# Interface mutations in a minibinder against the acetylase RimI

The starting design is a 63-residue minibinder that rests its second and third helices against a helix of its target, the ribosomal protein S18 acetylase RimI from Flavobacteriaceae, while its C-terminal tail reaches the target's strands. All structures and binding effects described here are model predictions, and experiments might show something different.

Target sequence: MVVFRAATPSDSEGIASLHVTSWQQNYRGAFSDMFLDAEALIERRLVWQARLNDNEPEQFISVAENEGAIVGFVYAYLNHSPEYGTLLDNPHVSSDMKGAGIGKNLMALVAKEADERYPHSGLYLWVLEQNEMAQNFYAHLNGKKIETVSGNDIGDRTILKSRYFWSDMKALLTKVK

Starting design: SELDELLFKISLEIIDYYLERGDGGEAFRTFIAVLSLIKDEDVARRFHITFIRIQDRSPFVRL

The two are predicted to dock like this:
């Protein structure tokens, strides 16, 4: 049975490992093989150790747990943008647990928290242009692609990424229920 | 130490410069290099957390 709960500091290794595995499986070409295979785990460990040991009130971190293993997670920074609202990092789900609605449920948790604390703010995220599966998922949730930019955000390559935006949290909550 | 606090302060300005230009890779490499120079463990922990907070607040560092 999959359990959804707030992340704790003891989850940092499970989250970092899942994040890197997801990148290694889905982000080939966007990140170099050297970064993905030699550097990414150290980088994600440092990120998640800091996030999970930080009492930042605007960060929201949830996990999906199955039989003691982390099988999904989500990170959000609530009300990050005056124009676009809450910033959601892409949820990541273990490849052998995909298709079970875990990503949708994780987004529902973020949308619920964002709506409760910031009822007039939207929600947005950035997704790789090459990640067609994630873009299709967000479009099915009625996310609107509003711009595409390039940057050297993480790793060792310039990437193209698109902003997806939901202006109506109650509409999003209806779609993710 | 006083030196470690100075490394912290100056390095954050360099990191902010990179992040404002969308250069997350250089920001991270600067962070790692400076973290290795900080000897006071409490200062190092604060630097680590502060860097990740700044990175997470940047609109350009999300995947």
């Amino acid at each position: 049975m999959v359990v959804f709960r707030a992340a704790t500091p003891s989850d940092s290794e499970g989250i970092a490992s899942l994040h890197v595995t997801s990148w290694q499986q889905n982000y080939r070409g966007a990140f170099s093989d050297m970064f993905l295979d030699a550097e990414a785990l150290i980088e994600r460990r440092l990120v998640w150790q800091a996030r999970l040991n930080d009492n930042e009130p605007e960060q929201f971190i949830s996990v999906a747990e199955n039989e003691g293993a982390i099988v999904g997670f989500v990170y959000a920074y609530l009300n990050h943008s005056p124009e676009y609202g809450t910033l959601l990092d892409n949820p990541h789900v273990s490849s052998d647990m995909k298709g079970a609605g875990i990503g949708k449920n994780l987004m529902a948790l973020v949308a619920k928290e964002a709506d409760e604390r910031y009822p007039h703010s939207g929600l947005y995220l950035w997704v790789l242009e090459q990640n067609e599966m994630a873009q299709n998922f967000y479009a099915h949730l009625n996310g609107k692609k509003i711009e595409t930019v390039s940057g050297n955000d993480i790793g060792d390559r310039t990437i193209l990424k698109s902003r997806y935006f939901w202006s109506d949290m109650k509409a999003l909550l209806t779609k993710v229920k | 130490s006083e030196l470690d606090e100075l490394l912290f302060k100056i390095s954050l300005e360099i990191i902010d410069y990179y992040l404002e230009r969308g250069d997350g890779g250089e920001a991270f490499r600067t962070f790692i290099a400076v973290l290795s120079l900080i000897k006071d463990e409490d200062v190092a922990r604060r630097f680590h957390i502060t860097f990740i907070r700044i990175q997470d607040r940047s609109p350009f560092v999300r995947l």

Binder residues Phe28, Phe31, His48 and Ile52 cover a helical patch formed by target Glu43, Leu46, Val47 and Ala50. Further along helix 3, Arg53, Asp56 and Arg57 form salt bridges with target Asp54, Arg51 and Glu56, respectively. In the tail, Arg62 lies against target Leu87 and Trp126, and Leu63 meets a group of hydrophobic side chains.

Each design is made from, and compared with, the best one so far, called the reference.

## Phe28Met/Leu63Val

Phe28 in helix 2 initially contacts target Glu43 and Leu46, while the terminal Leu63 touches target Phe31, Leu128 and Ile159. With methionine and valine in their places, predicted affinity increases greatly, and this design becomes the reference. Met28 keeps the Glu43 contact, Val63 meets target Ile154, and hydrogen bonds appear elsewhere to target Gly155 and His80. Less bulky side chains may let the binder settle more closely, although neither mutation can be credited alone.

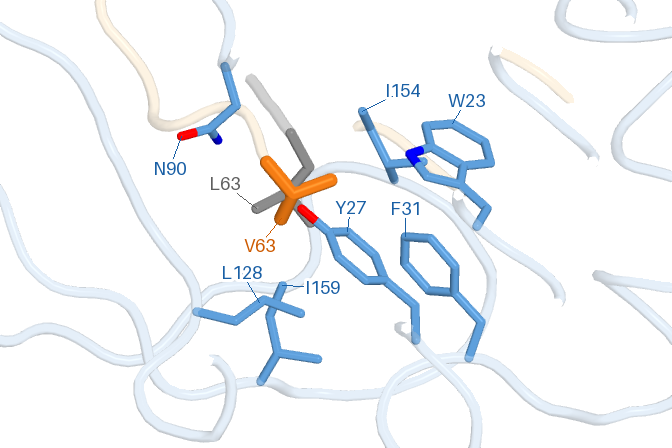
Leu63Val near target Phe31, Leu128, Ile154 and Ile159, with the old side chain gray, the new one orange and target residues blue. Each close-up shows one of several predicted models, with close polar atoms joined by dashes; the text counts only contacts that most of the models share.

## Val61Pro

Proline replaces Val61, a tail residue lying against target Asp153. The predicted effect is positive, and the mutation is carried forward. Pro61 contacts target Trp126, Val149 and Lys161, while binder Val63 trades target Ile154 for Val127 and Lys161. Proline restricts the backbone and probably holds the tail in a shape suited to these strands.

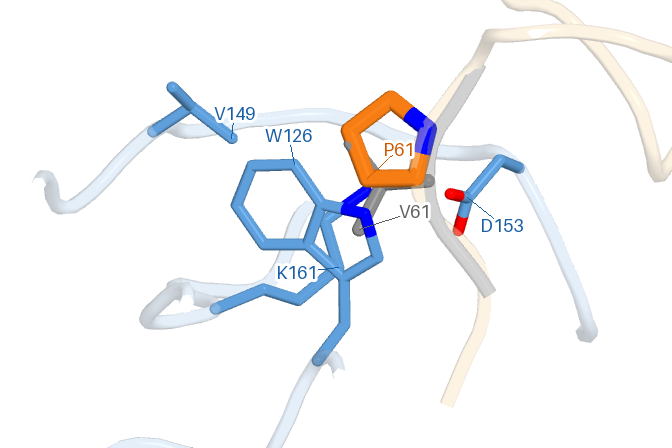
Val61Pro with target Trp126, Val149, Asp153 and Lys161.

## Arg57Ala

Arg57 in helix 3 pairs with target Glu56 and both touches and hydrogen-bonds to target Tyr77. Shortening it to alanine decreases predicted affinity sharply, so the reference stands. Only the backbone hydrogen bond to target His80 survives, and binder Val63 loses some packing. Arginine's charge and reach both appear to matter.

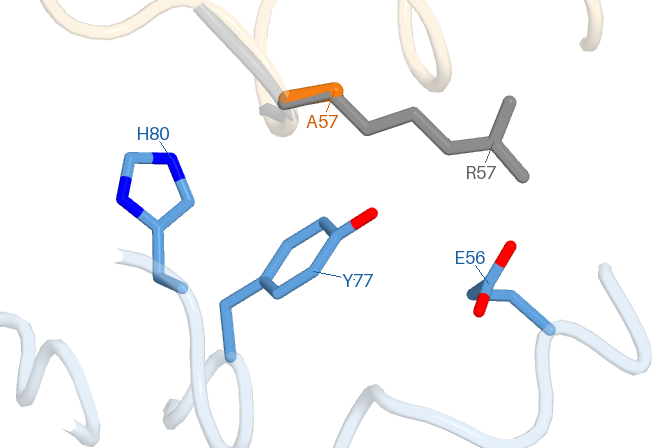
Arg57Ala beside target Glu56, Tyr77 and His80.

## Pro61Phe/Arg62Ile

This design changes Pro61, which rests on target Trp126, Val149 and Lys161, and Arg62, which pairs with target Asp89 but lies near the like-charged target Arg51. The predicted effect is strongly negative. No reliable pose emerges, so contacts cannot explain the result; losing proline's constraint on the tail is one possibility.

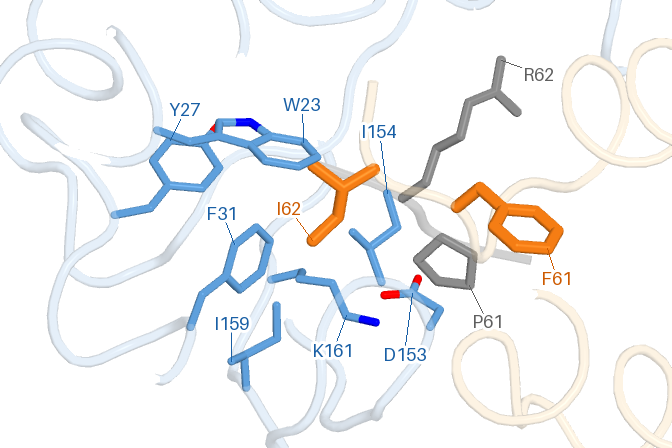
Pro61Phe/Arg62Ile laid onto the reference pose, near target Tyr27, Phe31, Asp153 and Lys161.

## Gly24Gln/Gln55Trp

Gly24 in helix 2 only grazes target Asn152 and Asp153, as Gln55 in helix 3 does target Val47. When they become glutamine and tryptophan, predicted affinity increases, and both mutations join the reference. Trp55 packs against target Ile154, whereas Gln24 remains peripheral. Binder Asp56 gains contact with target Tyr77, and Arg62 exchanges its salt bridge for packing on target Leu87. Burial of the large indole ring is a plausible cause, but its contribution is not isolated.

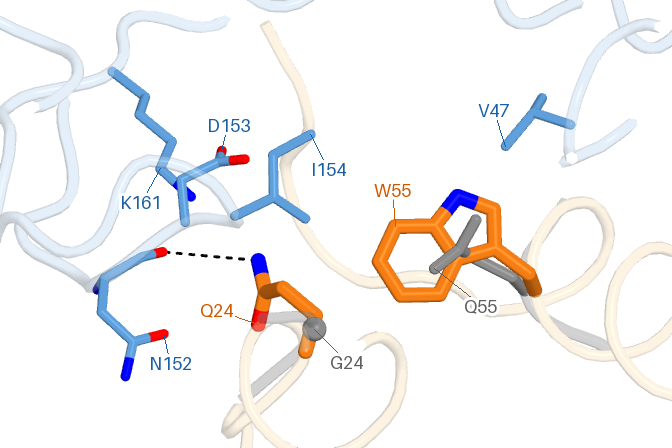
Gly24Gln/Gln55Trp with target Val47, Asn152, Asp153 and Ile154.

## Leu35Ala/Asp56Ser

Two side chains are shortened: Leu35 in helix 2, which touches target Leu46, and Asp56, which pairs with target Arg51, hydrogen-bonds to Tyr75 and lies against Tyr77. A large decrease in predicted affinity follows. The binder cannot be placed with confidence, leaving open whether the hydrophobic or the polar loss matters more.

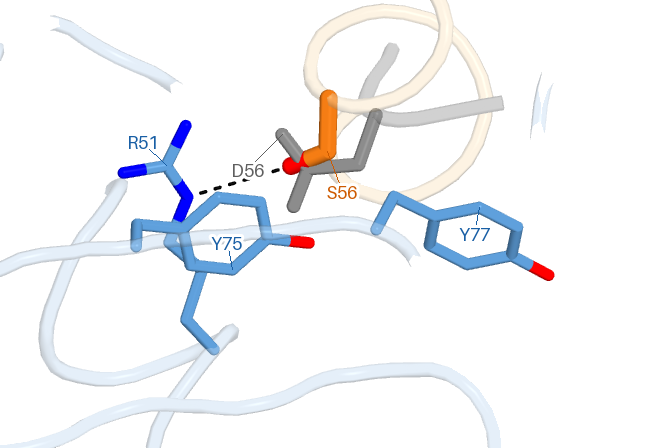
Asp56Ser beside target Arg51, Tyr75 and Tyr77.

## Asp23Tyr/Met28Lys

Tyrosine replaces Asp23, a loop residue brushing target Asn152, and lysine replaces Met28, which lies on target Glu43. Together they have a strongly negative predicted effect. Tyr23 finds no stable partner, and Lys28 touches Glu43 without forming a salt bridge. Binder Phe31, Ile32 and Leu35 all lose target Leu46, suggesting that the pair disturbs the hydrophobic face of helix 2.

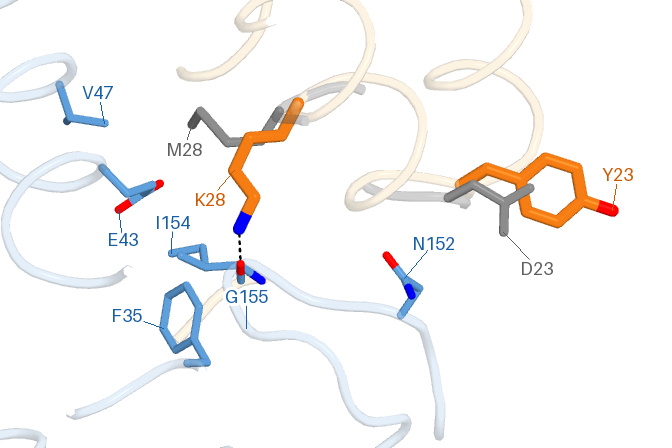
Asp23Tyr/Met28Lys near target Glu43, Val47, Asn152 and Ile154.

## Met28Phe/Pro61Val

Met28, on target Glu43, and Pro61, on target Trp126 and Val149, return to their starting identities. Predicted affinity decreases greatly. Phe28 still meets Glu43, but the binder shifts, Val61 leaves the strands, and binder Asp56 loses target Tyr75. This agrees with proline's proposed role in positioning the tail, although Phe28 may also contribute.

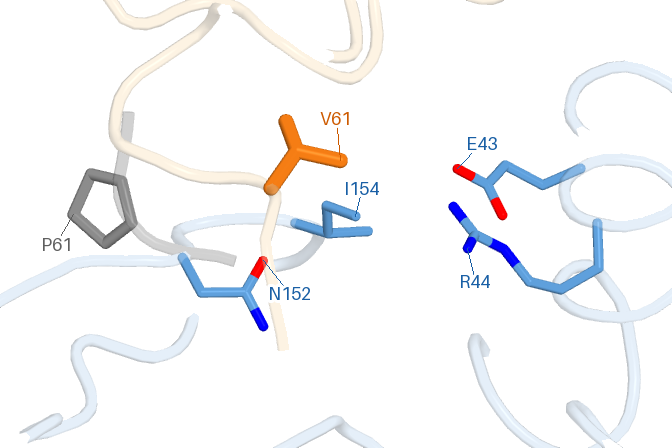
Pro61Val with the reference binder laid onto the new pose, near target Glu43, Arg44 and Ile154.

## Arg53Leu/Arg57Tyr

Arg53 and Arg57, the partners of target Asp54 and Glu56, become leucine and tyrosine. The predicted effect is strongly negative, and no dependable binding mode is found. Neither replacement can form a salt bridge, so the loss of charge pairing with this acidic loop is a likely cause.

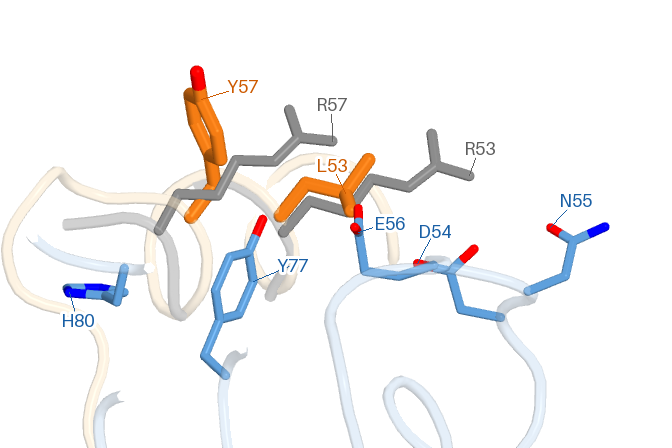
Arg53Leu/Arg57Tyr laid onto the reference pose, near target Asp54, Glu56 and Tyr77.

## Asp23Glu

Asp23, at the fringe of the interface by target Asn152, is lengthened by one methylene group. Predicted affinity is essentially unchanged, and the reference keeps aspartate. Glu23 makes the same glancing contact, as might be expected of a conservative change at the periphery.

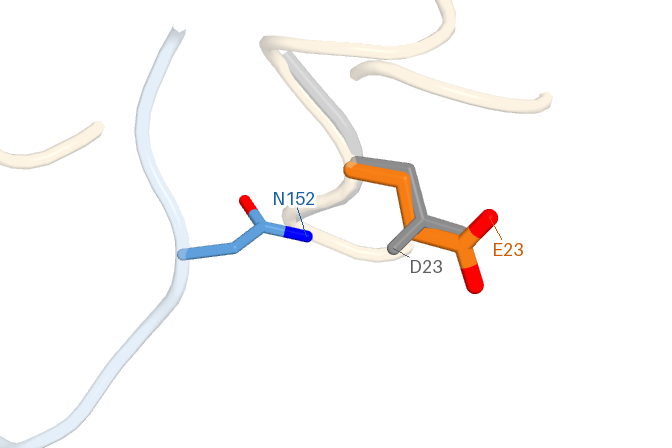
Asp23Glu beside target Asn152.

## Ile49Ala/Val63Ile

Ile49 in helix 3 touches target Asp54, while Val63 now sits among target Tyr27, Phe31, Trp126, Val127, Leu128 and Lys161. Substituting alanine and isoleucine has a roughly neutral predicted effect, and neither is retained. Ala49 has no lasting contact; Ile63 adds target Ile159 but loses a backbone hydrogen bond to Asn90. Both mutations may be tolerated, or their effects may cancel.

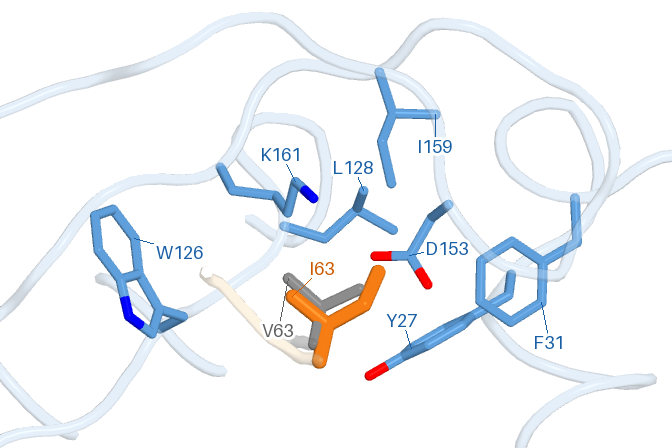
Val63Ile among target Tyr27, Phe31, Trp126, Leu128 and Ile159.

## Met28Val

Met28, resting on target Glu43, is changed to valine alone. Predicted affinity decreases steeply. Val28 keeps that contact and adds target Ile154, while binder Arg53 and Arg62 lose some packing. The contacts do not readily explain so large an effect, but a short, β-branched side chain may suit this helical position less well than flexible methionine.

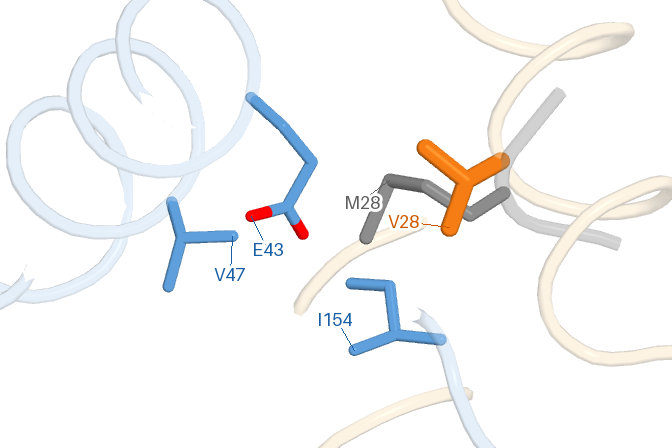
Met28Val with target Glu43, Val47 and Ile154.

## Met28His

Histidine takes the place of Met28 against target Glu43. The predicted effect is again strongly negative, even though His28 hydrogen-bonds to Glu43 and touches target Ile154. Binder Ile32 loses target Leu46, and Asp56 no longer lies against target Tyr75 and Tyr77. Accommodating the rigid, polar ring may cost more than its hydrogen bond returns.

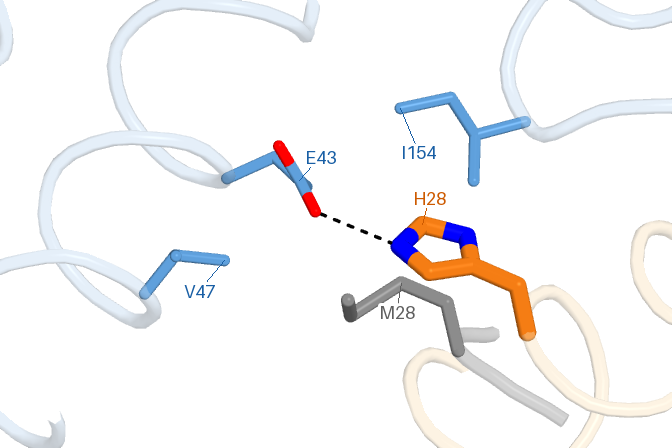
Met28His with target Glu43, Val47 and Ile154.

## Met28Tyr/Leu35Ile

Met28 and Leu35, which contact target Glu43 and Leu46 respectively, become tyrosine and isoleucine. The result is a large decrease in predicted affinity. Tyr28 reaches target Glu43 and Ile154, but binder Ile35, Phe31 and Ile32 all fail to hold Leu46. Either the ring or the altered branching could unseat helix 2.

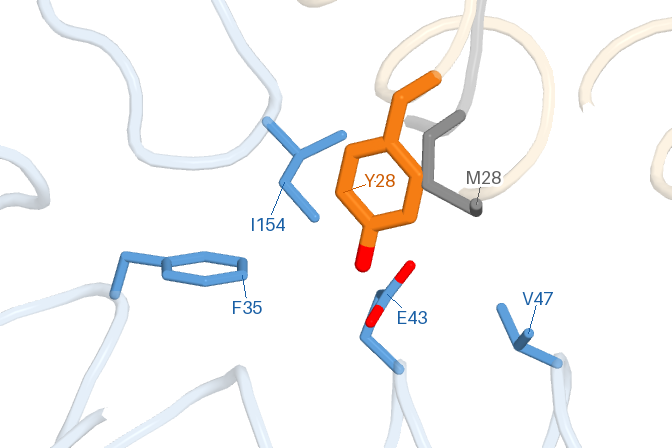
Met28Tyr near target Phe35, Glu43, Val47 and Ile154.

## Trp55Phe/Pro61Trp

Phenylalanine replaces Trp55, which lies on target Ile154, and tryptophan replaces Pro61, which lies on target Trp126 and Val149. Predicted affinity decreases greatly. The binder moves, with Phe55 meeting target Val47 and Trp61 merely skimming target Lys161. As in the other designs that remove Pro61, the pose is disrupted, though a second mutation again prevents firm attribution.

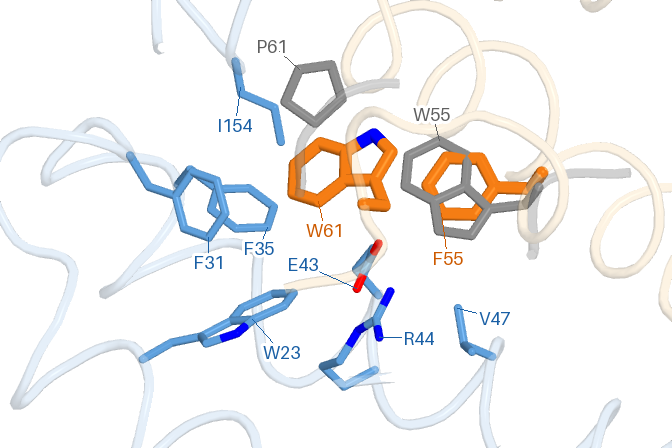
Trp55Phe/Pro61Trp with the reference binder laid onto the new pose, near target Phe31, Glu43, Val47 and Ile154.

## His48Phe/Asp56Gln

His48 contacts target Leu46 and Ala50 and hydrogen-bonds to the Leu46 backbone, while Asp56 pairs with target Arg51. Changing them to phenylalanine and glutamine has a strongly negative predicted effect. Both keep their packing, but Phe48 lacks the hydrogen bond, and Gln56 offers Arg51 a hydrogen bond in place of a salt bridge. Either polar loss could be responsible.

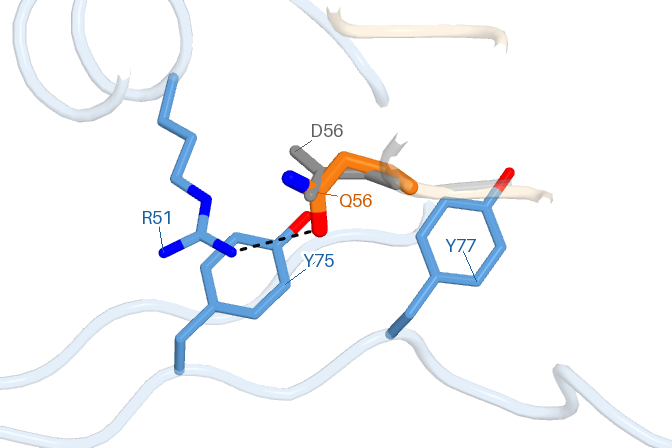
Asp56Gln beside target Arg51, Tyr75 and Tyr77.

## His48Phe

His48, on target Leu46 and Ala50, now becomes phenylalanine with Asp56 intact. This alone decreases predicted affinity sharply. Phe48 covers the same residues without the hydrogen bond, and binder Met28, Phe31 and Ile32 lose their contacts on the target helix. Histidine's polar link probably helps to align both binder helices.

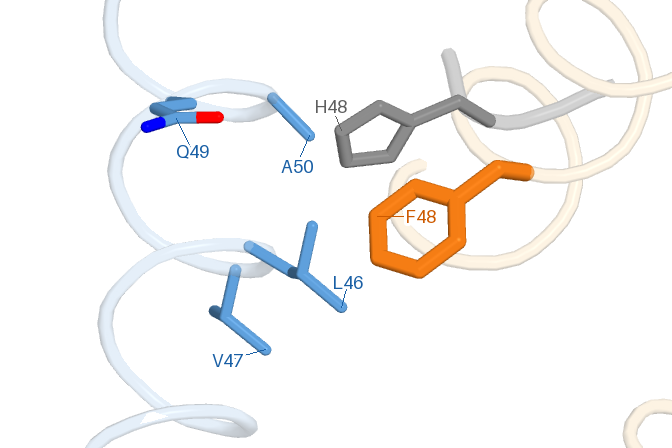
His48Phe with target Leu46, Val47, Gln49 and Ala50.

## Phe31Val/Arg53His

Binder Phe31, against target Leu46, becomes valine, and Arg53, paired with target Asp54, becomes histidine. The predicted effect is negative. Val31 has no consistent partner, and His53 hydrogen-bonds to Asp54 without a salt bridge. New contacts from binder Asp23 and Gln24 to target residues 152–154 apparently do not make up for these losses.

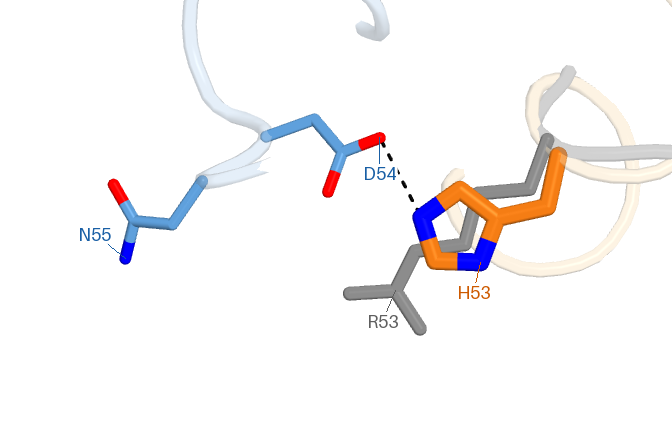
Arg53His beside target Asp54 and Asn55.

## Gly24Gln/Phe28Met/Gln55Trp/Val61Pro/Leu63Val

The best design overall carries these five mutations. Its predicted affinity is far higher than that of the starting design, and its interface is modelled with confidence.

Final design: SELDELLFKISLEIIDYYLERGDQGEAMRTFIAVLSLIKDEDVARRFHITFIRIWDRSPFPRV

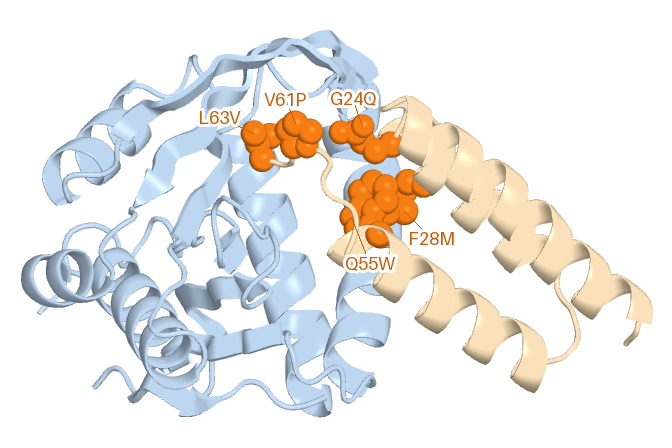
The final complex, with the target pale blue, the binder pale orange and side chains that differ from the start as orange spheres.

On the target helix, the predictions favor a hydrophobic face of binder Phe31, Ile32, Leu35 and Ile52 around target Leu46 and Val47, with His48 supplying a hydrogen bond to the backbone. Position 28 does best with flexible, uncharged methionine: valine and histidine are disfavored alone, as is every paired change that introduces lysine or an aromatic ring there.

Along helix 3, they favor complementary charges, with binder Arg53, Asp56 and Arg57 facing target Asp54, Arg51 and Glu56; the evidence is most direct for Arg57. Tryptophan at 55, introduced together with Gln24, adds packing on target Ile154. The tail does best with proline at 61 and a compact aliphatic residue at 63, both against target Trp126.

Positions 23 and 49 seem to tolerate the modest changes tried. The changes to avoid, by these predictions, are removing the helix 3 salt bridges, replacing His48 or Pro61, and gaining a local contact at the expense of packing around target Leu46.